User: An exposed methionine sits in the middle of a binding site on ClpS, the adapter protein of the ATP-dependent Clp protease. How does this nanobody engage it?

Target sequence: MGNNKKDSNSNYPFASPEGEAGVQLVPKLDTPKMYKVILLNDDYTPMDFVVLVLRRFFAKTEEQATEIMLDVHKKGAGVAGVFSLEIAEMKVMQVNQFAQLNQYPLKSTLEEEA

Starting nanobody: QVQLVESGGGLVQAGGSLRLSCAASGRTDFISIVGWFRQAPGKEREIVGAIFSWLSGAYYADSVRGRVTISRDYAQNTVYLQMNSLKPEDTAVYYCAAGRQVPFGLLPRPENYDYWGQGTQVTVSS

In silico complex, binder last:
Amino acid sequence: MGNNKKDSNSNYPFASPEGEAGVQLVPKLDTPKMYKVILLNDDYTPMDFVVLVLRRFFAKTEEQATEIMLDVHKKGAGVAGVFSLEIAEMKVMQVNQFAQLNQYPLKSTLEEEA
Amino acid sequence: QVQLVESGGGLVQAGGSLRLSCAASGRTDFISIVGWFRQAPGKEREIVGAIFSWLSGAYYADSVRGRVTISRDYAQNTVYLQMNSLKPEDTAVYYCAAGRQVPFGLLPRPENYDYWGQGTQVTVSS
């Protein structure tokens, strides 16, 4: 919802100029931008639930999931997987909804991979 | 209802090795983690390491620096703590503890483990 006062005469600033083709007339075929799905540590979500999430939504083995879970514990956050934007957004939603259904505060978010 | 009994403690010379056992009985099917803790005189109880129900891998505290190994015998429902290159500062009462749903942010915190053994004394002489 726009604040419609708007701001009714407001110039919406979406018209900022951005990327133009510069010196490359043929688009450089870049790989799509990729996004890390990040799990966040908390003091309520049980370890076995975190391992289940990593196995179910990120196709990790039990060993991989345990290593990631321990890394999240140690560092406060950790990478569960890397995906295109649309898939990363879906994974974030799946994790957060599944945790909420189980009444755990586990959260995930996404971050562009450099 | 879970009962944990530690054994294997005793007196050992510095540089020696000792293997502790934690035998579990009762309703152990709900246990997700077994941890080893120790408490030296005048110190708070600290984690040594832990083993998870879903695999044989283990967590180890930095303080033990690869001198310990935790393993499990599923047939005897027993978890072991193998301690090598023992030092006098390893002298403590060693406890096993079991948790049903230990939060991953609170893994080293003893307050989050539901069941405890009575402990076994390890004394390392110089």

Expert: That is the target's Met47, numbering each chain sequentially rather than by an antibody scheme. The binder surrounds it with Ile33 from CDR1, Phe52 and Trp54 from CDR2, and Val102, Phe104 and Leu107 from CDR3. Binder Phe104 also reaches into a pocket lined by target Val50, Met69 and Val72, beside an acidic loop carrying Asp42 and Asp43. All structures and outcomes here are model predictions, untested by experiment.

User: Each change is made to the binder and compared with the incumbent, the best design so far. Would phenylalanine 52 to methionine make it better?

Expert: Probably not; it looks worse. Phe52 lies against target Met47, Thr66, Met69 and Leu70, whereas methionine only grazes the first three and misses Leu70. A flexible chain seems to cover this largely hydrophobic surface less well than a flat ring.

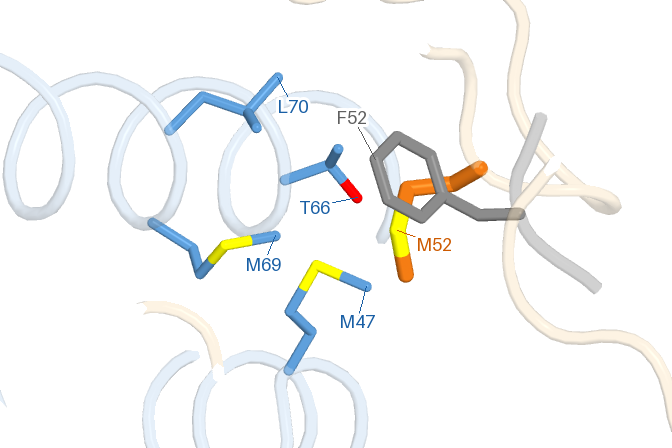
Phenylalanine 52 to methionine beside target Met47, Thr66, Met69 and Leu70, with the old side chain gray, the new one orange and target residues blue. These views use one predicted model apiece and draw its polar contacts as dashes; the text counts only contacts that most of the models share.

User: True or false: valine 102 to phenylalanine changes binding very little.

Expert: False; predicted binding deteriorates sharply. Val102 touches target Met47 and forms a backbone-to-backbone hydrogen bond with it. The variant has no reliable modelled position, but a ring may be too bulky where the chains run so close.

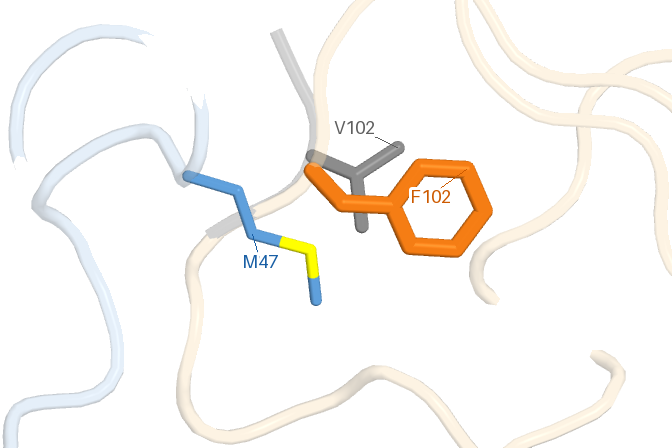
Valine 102 to phenylalanine beside target Met47.

User: Do phenylalanine 104 to tyrosine, leucine 106 to asparagine and leucine 107 to tyrosine together make a weaker binder?

Expert: Yes, a much weaker one is predicted. In the incumbent, Phe104 fills the pocket, Leu106 touches target Asp43 and Leu107 touches target Met47. All three become more polar, which could be costly on nonpolar surfaces, but the complex is too uncertain to blame any one.

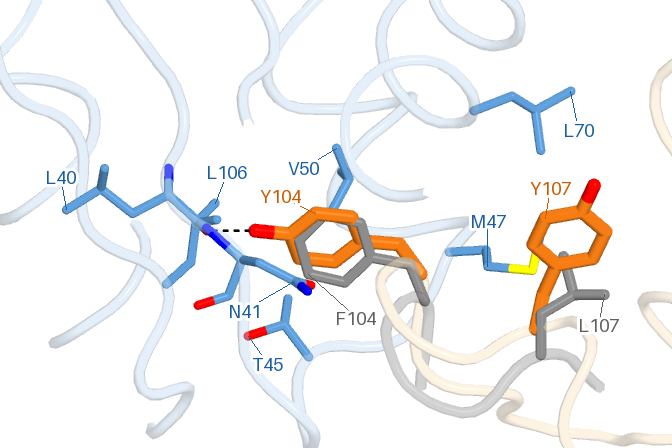
Phenylalanine 104 to tyrosine and leucine 107 to tyrosine, with target residues including Asn41, Met47, Val50 and Leu70.

User: Would leucine 55 to lysine likely compromise the binder's hold?

Expert: Unlikely; the hold probably stays the same. This CDR2 leucine rests on target Thr66. Lysine finds no lasting partner, despite the target's nearby glutamates, while binder Ser56 picks up target Glu63. The leucine's contact appears dispensable, and the incumbent stays.

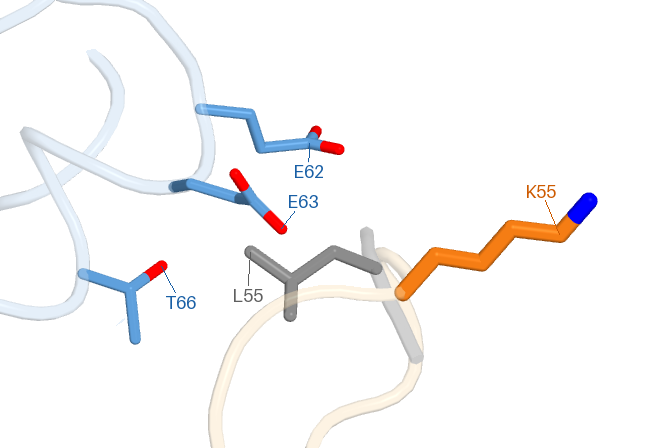
Leucine 55 to lysine near target Glu62, Glu63 and Thr66.

User: Tell me whether leucine 55 to histidine, proline 103 to asparagine and phenylalanine 104 to leucine leave binding better or worse.

Expert: Worse, by prediction. His55 gives up target Thr66 and just brushes Glu63. Asn103 keeps the proline's contacts with target Asp43 and Tyr44, adding a hydrogen bond to the Asp43 backbone. Leu104 stays in the pocket but no longer reaches Met47, and binder Ile33 and Val102 also stop nestling against it. Uncovering that methionine may outweigh new contacts with target His73 and Lys74, though the changes cannot be separated.

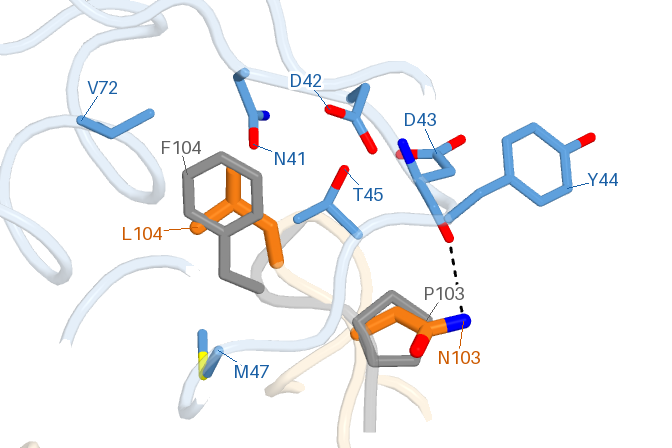
Phenylalanine 104 to leucine and proline 103 to asparagine, with target residues including Asp43, Tyr44, Met47 and Val72.

User: Following phenylalanine 52 to threonine, how does the binder compare with the incumbent?

Expert: It is predicted to bind worse. Threonine retains only target Thr66, and binder Trp54 comes away from target Met47, Asp48 and Val51. Gains at target Glu63 and His73 apparently do not compensate. With the methionine result, this suggests the ring supplies coverage that smaller side chains cannot.

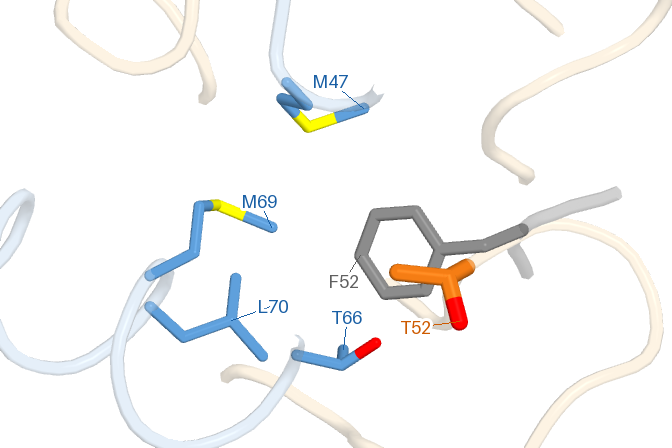
Phenylalanine 52 to threonine beside target Met47, Thr66, Met69 and Leu70.

User: Would proline 103 to glutamate make the binder better?

Expert: Probably not; it looks far worse. Pro103 sits against target Asp43 and Tyr44, and the variant cannot be placed reliably. Losing proline's rigidity may loosen CDR3, and a negative charge beside the acidic loop could add repulsion.

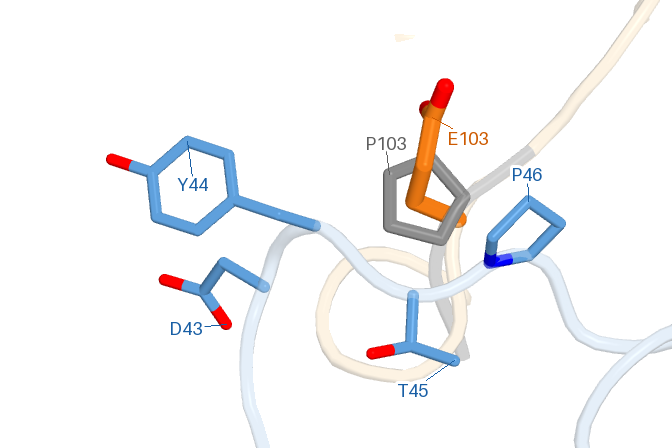
Proline 103 to glutamate beside target Asp43, Tyr44, Thr45 and Pro46.

User: True or false: leucine 106 to arginine changes binding very little.

Expert: False; predicted binding improves, and this design becomes the incumbent. Both side chains lie against target Asp43, so the contacts alone do not explain the gain. A positive charge plausibly suits the acidic loop better than leucine does, although no salt bridge appears.

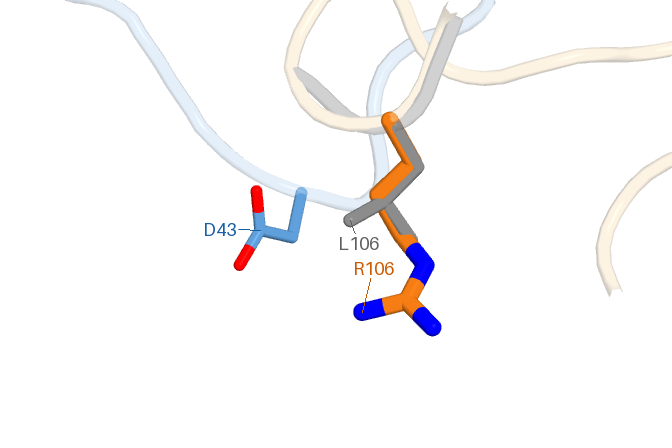
Leucine 106 to arginine beside target Asp43.

User: Do glutamine 101 to arginine, phenylalanine 104 to isoleucine and asparagine 112 to alanine make a weaker binder?

Expert: No, a stronger one is predicted, and all three join Arg106 in the incumbent. Arg101 keeps the glutamine's contact with target Pro46, adding a salt bridge to target Asp48 and a hydrogen bond to target Tyr104. Ile104 reaches fewer pocket residues than phenylalanine but retains Met47, Val50, Met69 and Val72, plus the backbone's hydrogen bonds to Thr45 and His73. Position 112 has no steady contact either way, and binder Arg65, in the framework, now lies near the like-charged target Lys74. The salt bridge is an appealing explanation, but no change is isolated.

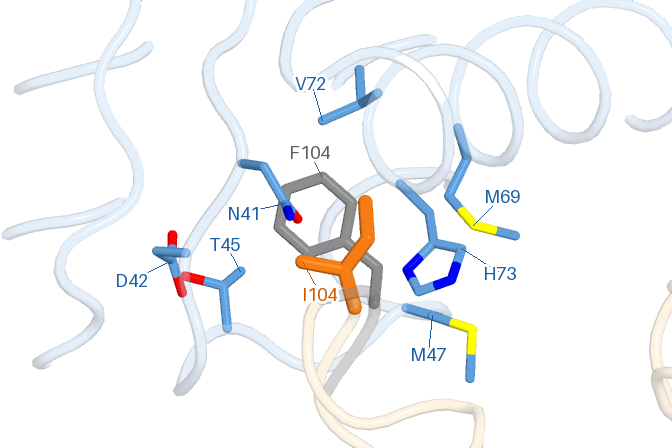
Phenylalanine 104 to isoleucine, with target residues including Thr45, Met47, Met69, Val72 and His73.

User: Would proline 103 to phenylalanine likely compromise the hold?

Expert: Yes, likely compromising it severely. The proline's fit against target Asp43 and Tyr44 gives way to an unsettled complex. Since an uncharged replacement fares as badly as glutamate, proline's compact shape and backbone restraint are probably what count.

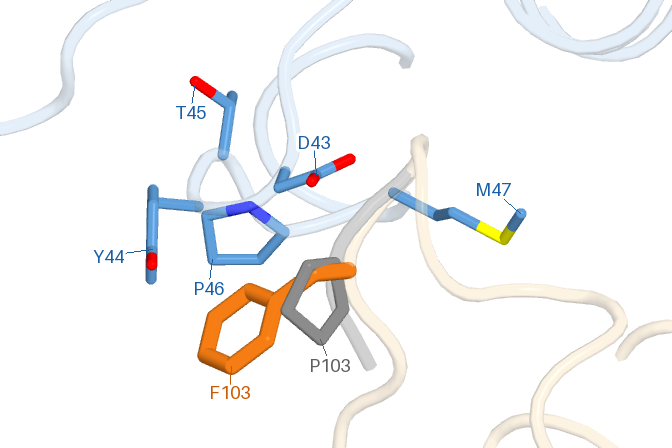
Proline 103 to phenylalanine beside target Asp43, Tyr44, Thr45, Pro46 and Met47.

User: Tell me whether isoleucine 104 to tyrosine leaves binding better or worse.

Expert: Far worse, in the prediction. Tyrosine enters the pocket, keeps the backbone hydrogen bonds and adds one to the backbone of target Leu40, but binder Phe52 loses target Met69. Phenylalanine was accommodated here, so the hydroxyl is the suspect: its extra length and the cost of burying it may exceed what the new bond repays.

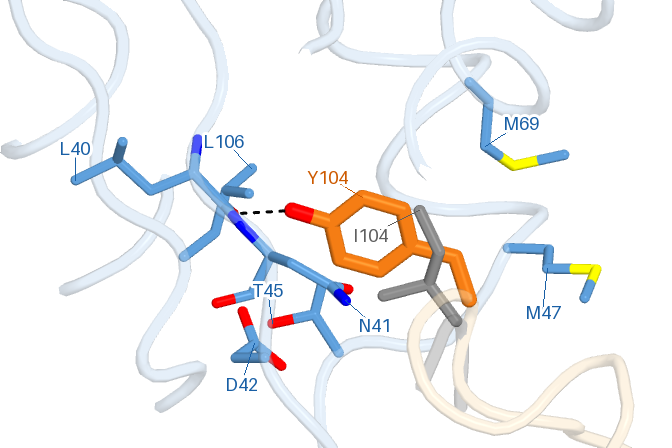
Isoleucine 104 to tyrosine, with target residues including Leu40, Asn41, Met47 and Met69.

User: Following valine 102 to tyrosine, isoleucine 104 to methionine and glycine 105 to arginine, how does the binder compare?

Expert: It is expected to bind far worse. In the incumbent, these positions hydrogen-bond through their backbones to target Met47, Thr45 and Asp42, respectively. Larger side chains may crowd that close approach, but with no dependable structure the cause stays open.

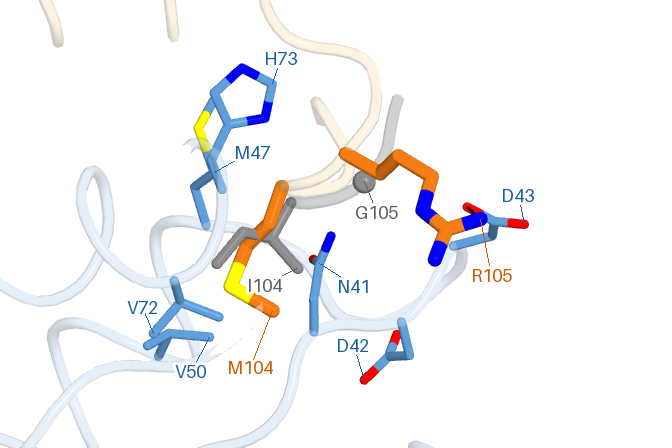
Isoleucine 104 to methionine and glycine 105 to arginine, with target residues including Asp42, Met47, Val50 and His73.

User: Would glycine 105 to leucine make the binder better?

Expert: Probably not; it looks far worse. Leucine touches target Asn41, Asp42 and Asp43, but glycine's backbone bond to Asp42 disappears. Despite some new contacts elsewhere, binder Arg101 loses its salt bridge, Phe52 leaves target Leu70 and Tyr59 leaves target Lys74. Making room for a side chain seems to shift the whole interface.

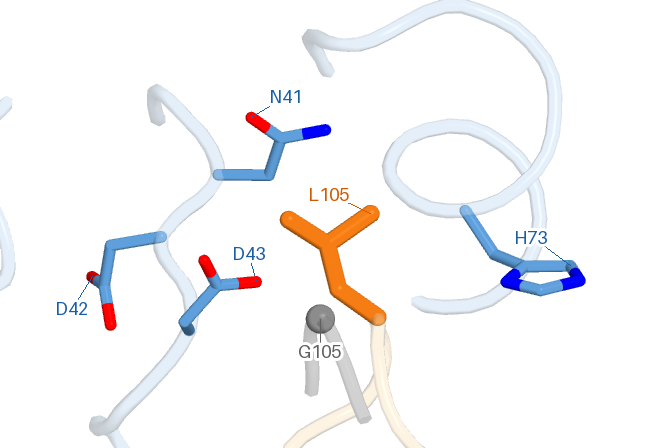
Glycine 105 to leucine beside target Asn41, Asp42, Asp43 and His73.

User: True or false: isoleucine 33 to tryptophan, leucine 55 to glutamine and valine 102 to serine change binding very little.

Expert: False; computed binding deteriorates greatly, and no clear arrangement emerges. In the incumbent, Ile33 skims target Met47, Leu55 now touches target Glu63, and Val102 sits against Met47. Tryptophan might crowd the methionine while serine leaves it uncovered, but neither effect is isolated.

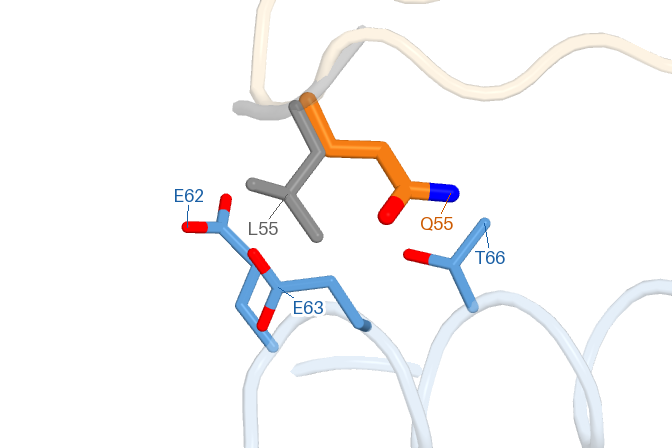
Leucine 55 to glutamine near target Glu62, Glu63 and Thr66.

User: Do phenylalanine 52 to asparagine, isoleucine 104 to threonine and leucine 107 to isoleucine make a weaker binder?

Expert: Yes, far weaker by prediction, with no trustworthy placement. All three original residues touch target Met47, and Leu107 also meets target His73. Two become small and polar, probably stripping away hydrophobic contact, though the individual costs are unknown.

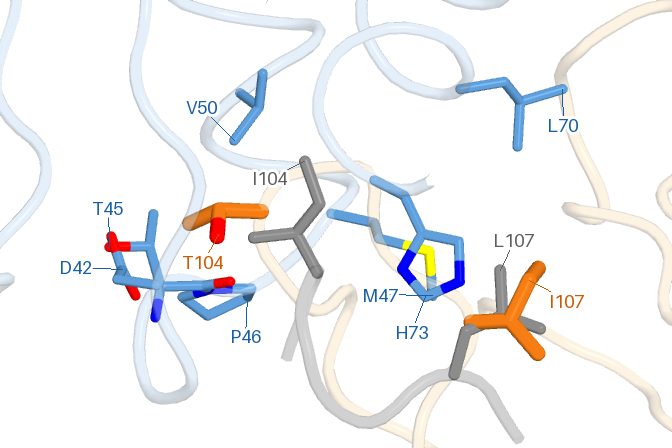
Isoleucine 104 to threonine and leucine 107 to isoleucine, laid onto the incumbent's pose, with target residues including Met47, Val50, Leu70 and His73.

User: Would proline 103 to leucine, isoleucine 104 to tryptophan and glycine 105 to lysine likely compromise the hold?

Expert: Yes, probably by a wide margin. This stretch normally follows target Asp42 through Thr45 and fills the pocket; the variant has no convincing fit. Tryptophan may be oversized, but replacing either the proline or the glycine alone was already very costly in the predictions.

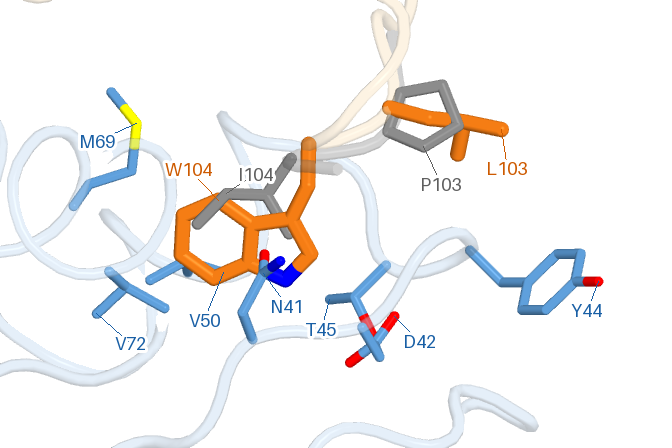
Isoleucine 104 to tryptophan and proline 103 to leucine, with target residues including Tyr44, Val50, Met69 and Val72.

User: Tell me whether leucine 55 to serine leaves binding better or worse.

Expert: Better, as modelled, so serine is carried forward. Leucine touched target Glu63, while serine settles against Thr66. A small polar residue may suit this polar edge. Lysine made no difference earlier, so polarity alone is probably not the reason.

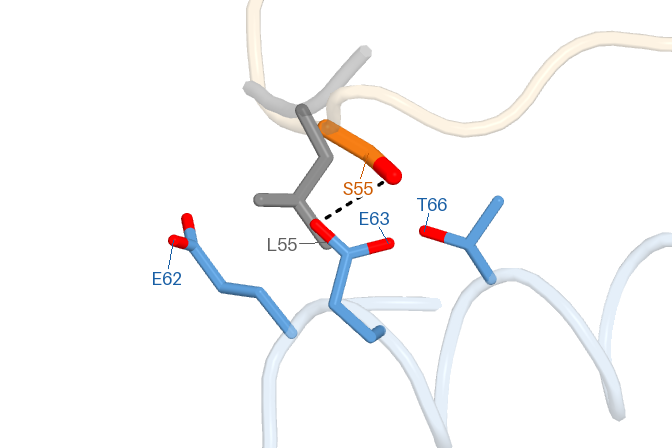
Leucine 55 to serine near target Glu62, Glu63 and Thr66.

User: Which design comes out best overall?

Expert: The one carrying Ser55, Arg101, Ile104, Arg106 and Ala112. It is predicted to bind far better than the start, with a confidently modelled interface in which Arg106 also hydrogen-bonds to the backbone of target Asp43.

Final nanobody: QVQLVESGGGLVQAGGSLRLSCAASGRTDFISIVGWFRQAPGKEREIVGAIFSWSSGAYYADSVRGRVTISRDYAQNTVYLQMNSLKPEDTAVYYCAAGRRVPIGRLPRPEAYDYWGQGTQVTVSS

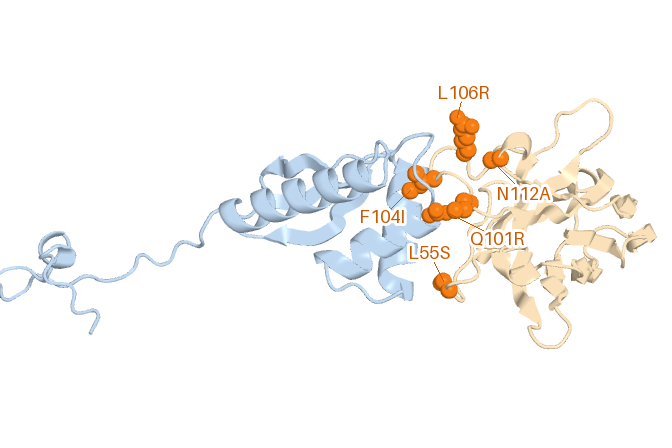
The final complex, with the target pale blue, the binder pale orange and side chains that differ from the start as orange spheres.

User: What does this target want from a binder?

Expert: The predictions favor a hydrophobic collar around target Met47, with phenylalanine at binder position 52 and compact valine at 102, supported by Ile33, Trp54 and Leu107. The pocket takes a nonpolar residue at 104, isoleucine or phenylalanine, flanked by Pro103 and Gly105, which appear to keep the backbone aligned for hydrogen bonding.

At the edges, they favor arginine at 106 beside target Asp43 and serine at 55 beside target Thr66. Arginine at 101 pairs with target Asp48, though its benefit is seen only in combination. They disfavor smaller residues at 52, aromatic bulk at 102, tyrosine at 104 and replacing the proline or glycine, even when a replacement brings new contacts.